# Minibinder variants against a DUF551 domain-containing protein

The binder covered a surface of the DUF551 domain-containing protein made mostly of loops, where aromatic side chains and a methionine lay beside a charged patch. The 89-residue minibinder met it mainly with its second and third helices.

Target sequence: MSTWKTISSAPLDQVVMTKIDDVDGCRNEQKLIQTQRDPGCRRIWWFPDMSMYVYYQPTHWRPVGEGA

Starting binder sequence: SLNAGFPSAREIRRIAERYLKRLSSPQAREMLLSFVEGYIQTLEAAPPEETREAADAFVEMVESDLERVGSPDALRVLEVFRSFIREIQ

All structures and binding changes described here were computed predictions, not laboratory measurements. Each variant was made from the best design up to that point, called the parent, and compared with it.

## E30L

Binder E30, in helix 2, rested against target F47. E30L was predicted to render the binder far more potent at binding the target. L30 kept the F47 contact and added target Q30, while binder M31 lost touch with target M52. Leucine probably suited the aromatic ring better than a charged carboxylate did. This variant became the parent.

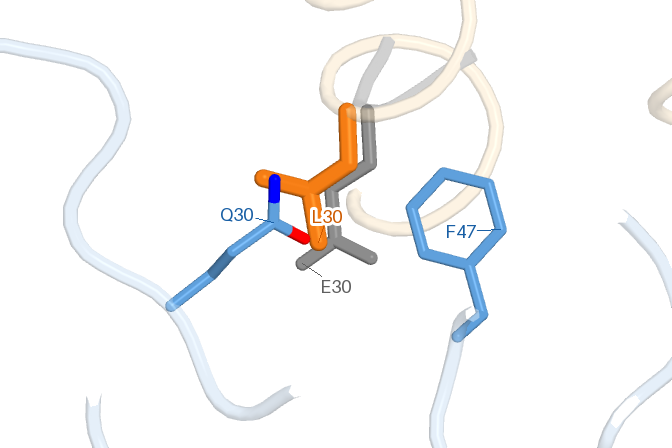
E30L beside target Q30 and F47, with the old side chain in gray, the new one in orange and target residues in blue. Dashes in these pictures mark polar contacts in a single prediction; the text follows the consensus of the predictions, so the two can differ.

## G38I

Binder G38, in helix 2, only grazed target Y55. Its replacement with isoleucine was modeled, and it appeared to impair binding severely. No reliable pose emerged, suggesting that a branched side chain did not fit where the helix passed the tyrosine. The parent was kept.

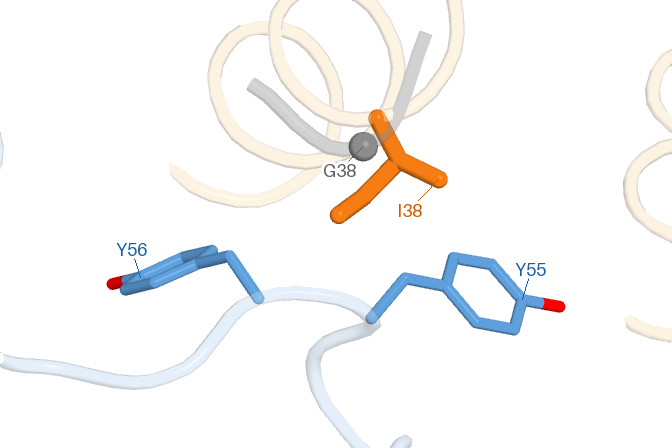
G38I with target Y55 and Y56.

## G38R

Arginine replaced the same glycine near target Y55. The G38R substitution greatly reduced predicted affinity and was discarded. The binder could not be placed with confidence, so even a flexible side chain may have been too large here.

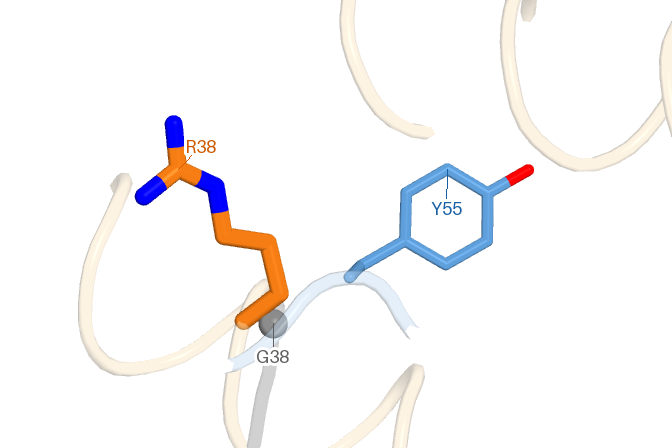
G38R beside target Y55.

## S34F and G38F

Binder S34, in helix 2, lay against target V54 and Y56 and hydrogen-bonded to the backbone of target Y55, the residue that G38 brushed. Together, the S34F and G38F mutations severely compromised predicted affinity. The model found no convincing complex. Crowding by the rings was a plausible cause, though neither could be blamed individually, and neither was kept.

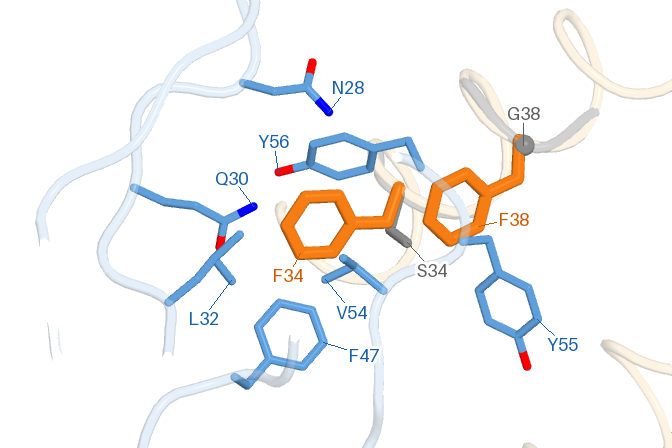
S34F and G38F laid onto the parent's pose, with target N28, Q30, L32, F47, V54, Y55 and Y56.

## L33R

Binder L33, in helix 2, made only marginal contact with target N28. In the prediction, L33R left the binder about as potent as before. R33 was just as peripheral, and binder D65 gained packing against target Y55. The position seemed to tolerate arginine, but the parent stayed unchanged.

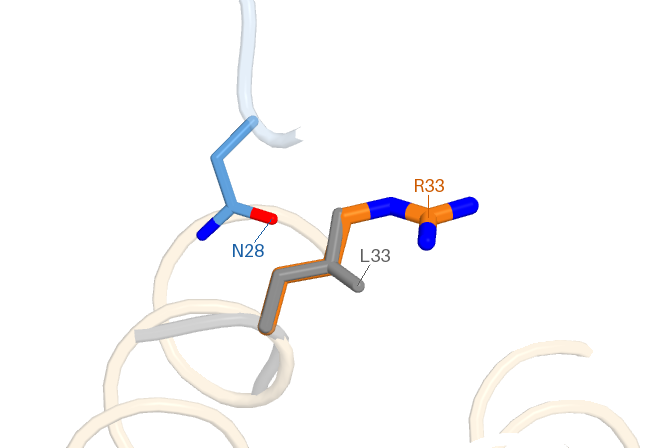
L33R beside target N28.

## L33Q

Glutamine was modeled in place of the same leucine near target N28, and it appeared to impair binding greatly. Q33 skimmed N28 much as leucine had, so the contacts did not explain the loss. Leucine was retained.

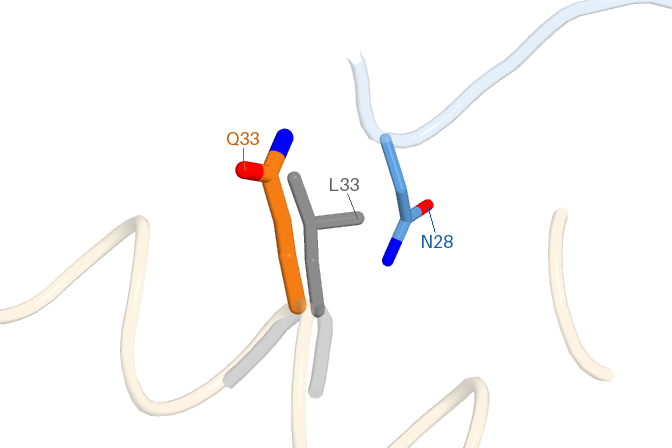
L33Q beside target N28.

## Q27R

Binder Q27, in helix 2, lightly touched target F47 in the parent. The Q27R substitution was roughly neutral with respect to predicted affinity. The arginine packed against target F47, formed a salt bridge with target D49 and hydrogen-bonded to target S51, while binder M31 regained target M52. The cost of ordering and desolvating a long, charged side chain may have offset these gains. The replacement was not adopted.

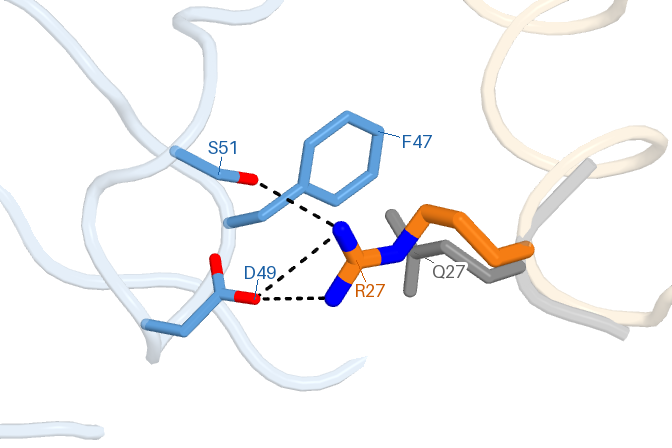
Q27R with target F47, D49 and S51.

## L33S

Serine replaced binder L33, at the fringe of target N28. The L33S mutation compromised predicted affinity and was dropped. S33 hydrogen-bonded to N28 through both backbone and side chain, so the new contacts did not account for the decline. Serine's weaker preference for helices may have contributed.

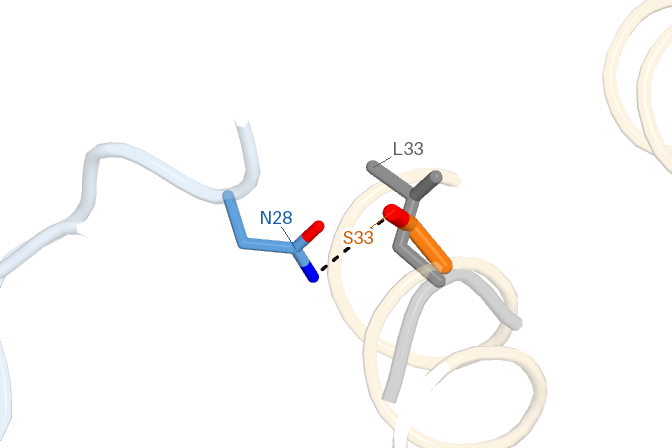
L33S beside target N28.

## S34E

Binder S34 sat against target V54 and Y56 and bonded to the Y55 backbone. S34E was predicted to render the binder far less potent, and no dependable pose was obtained. Glutamate was probably too long, and too costly to bury, so close to the target's main chain. Serine stayed.

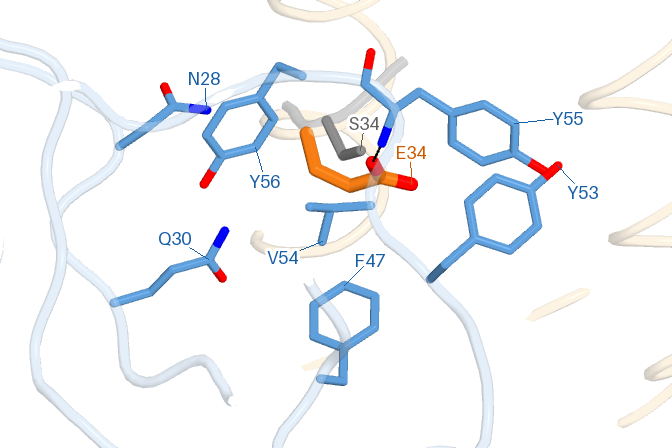
S34E with target N28, Q30, F47, Y53, V54, Y55 and Y56.

## L33E

This variant modeled glutamate in place of binder L33, which scarcely reached target N28. It appeared to impair binding and was set aside. E33 remained marginal, while binder M31 and D65 gained packing against target M52 and Y55, respectively. The contacts did not reveal why arginine was tolerated here when glutamate, serine and glutamine were not.

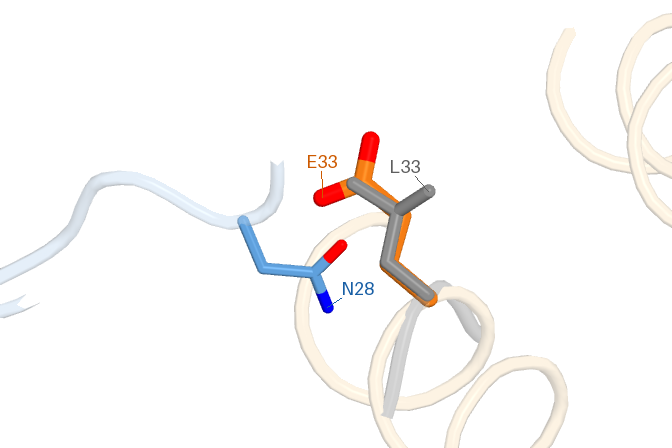
L33E beside target N28.

## E37W

Binder E37, in helix 2, nestled against target I20, R27 and Y56 and formed a salt bridge with that arginine. The E37W substitution sharply reduced predicted affinity, leaving the binder's placement uncertain. Losing the charge pair and adding a bulky ring could both have mattered. The parent was retained.

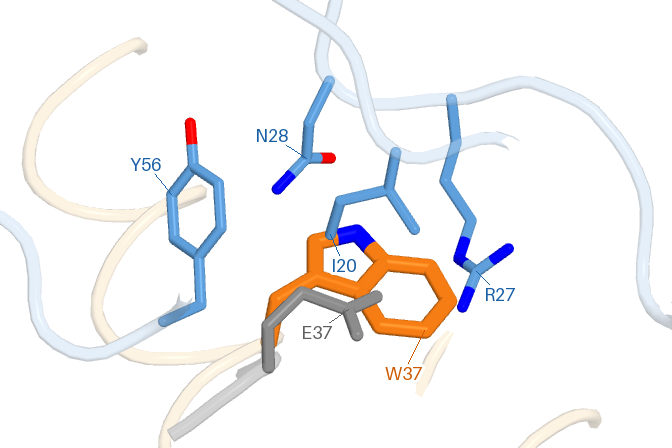
E37W with target I20, R27, N28 and Y56.

## S34D and F58P

Binder S34 contacted target V54, Y56 and the Y55 backbone, while binder F58, in helix 3, leaned on Y55. The paired S34D and F58P mutations heavily compromised computed affinity and were rejected. D34 preserved the serine's contacts and added target F47, and the backbone of binder M61 gained a hydrogen bond to Y55, but P58 had no lasting target contact. Proline may have cost aromatic packing and distorted the helix, or aspartate may have buried a charge; this variant could not separate the two.

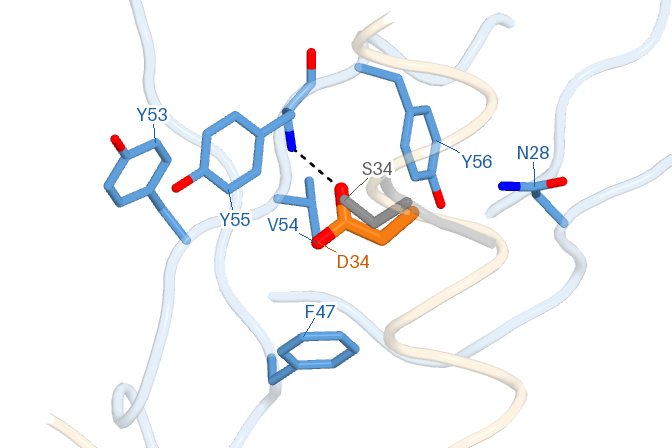
S34D with target N28, F47, Y53, V54, Y55 and Y56.

## G38L

Leucine replaced binder G38, which just reached target Y55. G38L rendered the binder far less potent in the prediction, with no trustworthy pose. Alongside the isoleucine and arginine results, this suggested a lack of room for a large side chain, whatever its polarity. Glycine remained.

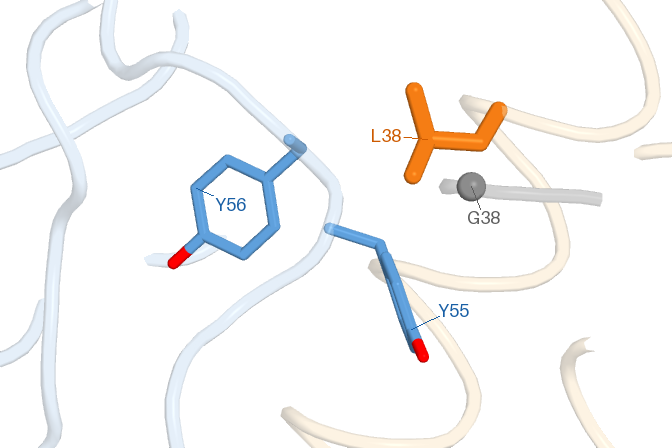
G38L with target Y55 and Y56.

## L33R and E44K

Binder L33 grazed target N28. Binder E44, also in helix 2, had no stable target contact in the parent, though it had lain near target D24 in the starting design. L33R and E44K were modeled together and appeared to enhance binding. R33 only brushed N28, K44 only brushed D24, and binder Q41 lost its packing against target Y56. Since L33R alone had been neutral, the gain probably depended on E44K, perhaps because it put a positive charge in place of a negative one near D24. Both replacements entered the new parent.

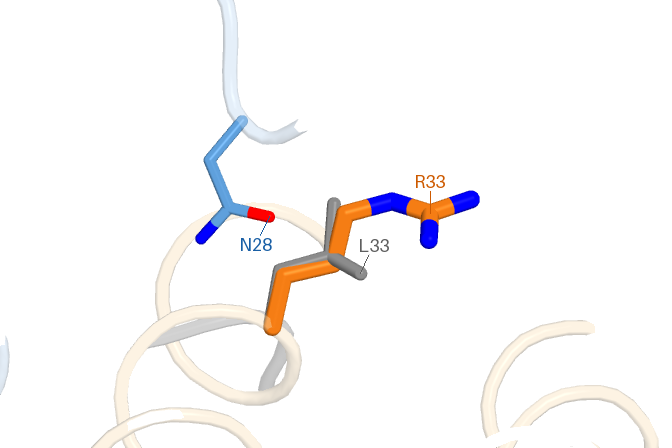
L33R beside target N28.

## Q27G

Glycine replaced binder Q27, which had made glancing contact with target F47. The Q27G substitution reduced predicted affinity and was not carried forward. G27 had no persistent target contact, although binder M31 regained target M52. Glycine may have loosened the helix, which glutamine and arginine would both support better.

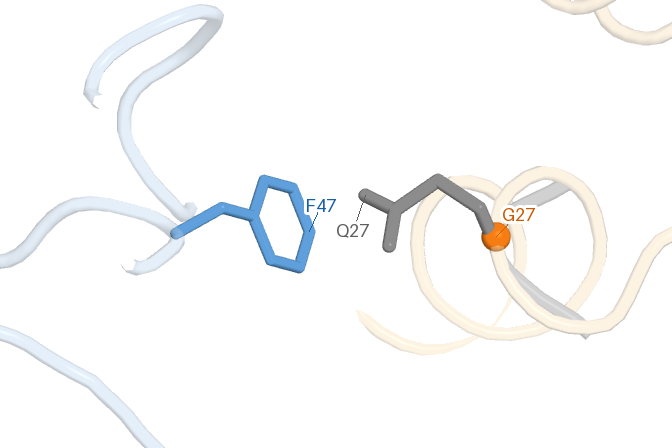
Q27G beside target F47.

## F35I

Binder F35, in helix 2, pressed against target M52 and Y55. The F35I mutation boosted predicted affinity. I35 kept only the Y55 contact, but binder M31 and V69 now met M52, and binder D65 packed against target Y53. The smaller hydrophobic side chain may have let helices 2 and 3 settle more closely around the target loop. This variant became the parent.

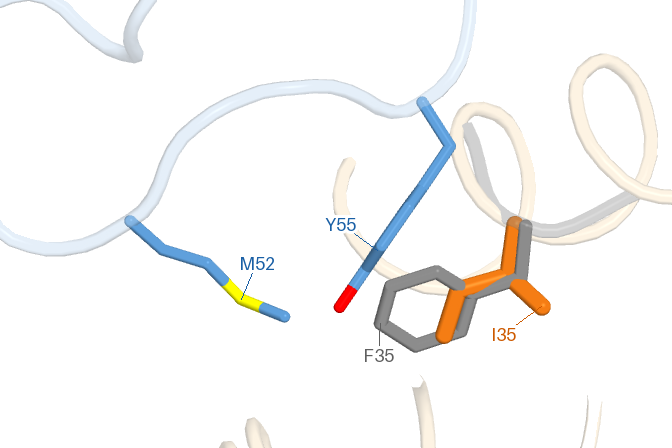
F35I with target M52 and Y55.

## I35K

Lysine replaced binder I35, which rested on target Y55. I35K was predicted to render the binder far less potent. K35 lay against target M52 and Y55 and hydrogen-bonded to the Y53 backbone, while binder S34 gained a bond to target Q30 and binder E37 reached target N28. However, binder L30 lost target F47, and the hydrogen bonds from binder S34 to the Y55 backbone and from binder D65 to Y53 disappeared. A charge in this hydrophobic region probably shifted the interface. Isoleucine was kept.

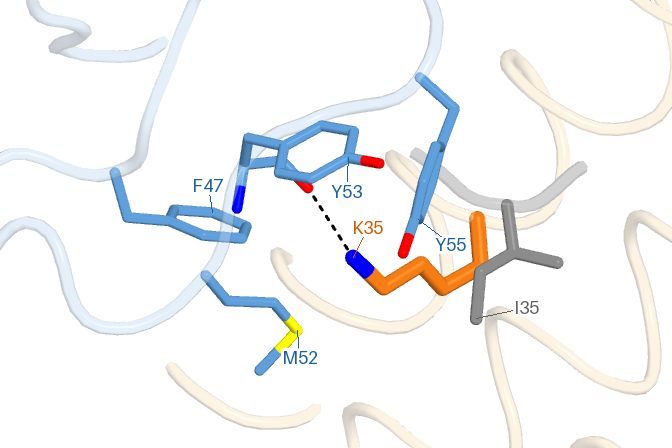
I35K with target F47, M52, Y53 and Y55.

## E30L, L33R, F35I and E44K combined

The best design overall carried these four replacements. It had a confidently modeled interface and was predicted to bind far better than the starting design.

Final binder sequence: SLNAGFPSAREIRRIAERYLKRLSSPQARLMLRSIVEGYIQTLKAAPPEETREAADAFVEMVESDLERVGSPDALRVLEVFRSFIREIQ

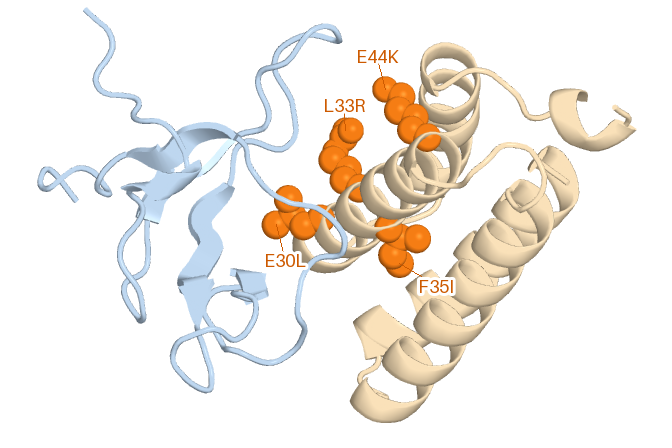
The whole final complex, with the target in pale blue, the binder in pale orange and side chains that differ from the start as orange spheres.

## What the predictions favored

Binder helix 2 carried the center of the interface. The predictions favored leucine at position 30 against target F47 and Q30, and a compact hydrophobic residue, isoleucine, at 35 against target Y55. They favored small residues where the helix passed the target loop: serine at 34, bonded to the Y55 backbone, and glycine at 38. Helix 3 completed the grip, with binder F58, M61 and V62 on target Y55, binder D65 bonded to target Y53 and Y55, and binder L66 and V69 on target M52, though none of these was varied alone.

At the charged patch, the preferred design paired opposite charges: binder E37 with target R27, and binder R13 and K44 with target D24. At the binder's edges, glutamine or arginine served at 27, and leucine or arginine at 33.

The predictions argued against bulk at binder position 38, glutamate at 34, lysine at 35, tryptophan at 37, glycine at 27, and glutamine, serine or glutamate at 33. Extra hydrogen bonds alone did not ensure a gain; the modeled target preferred close hydrophobic fit and matching charges.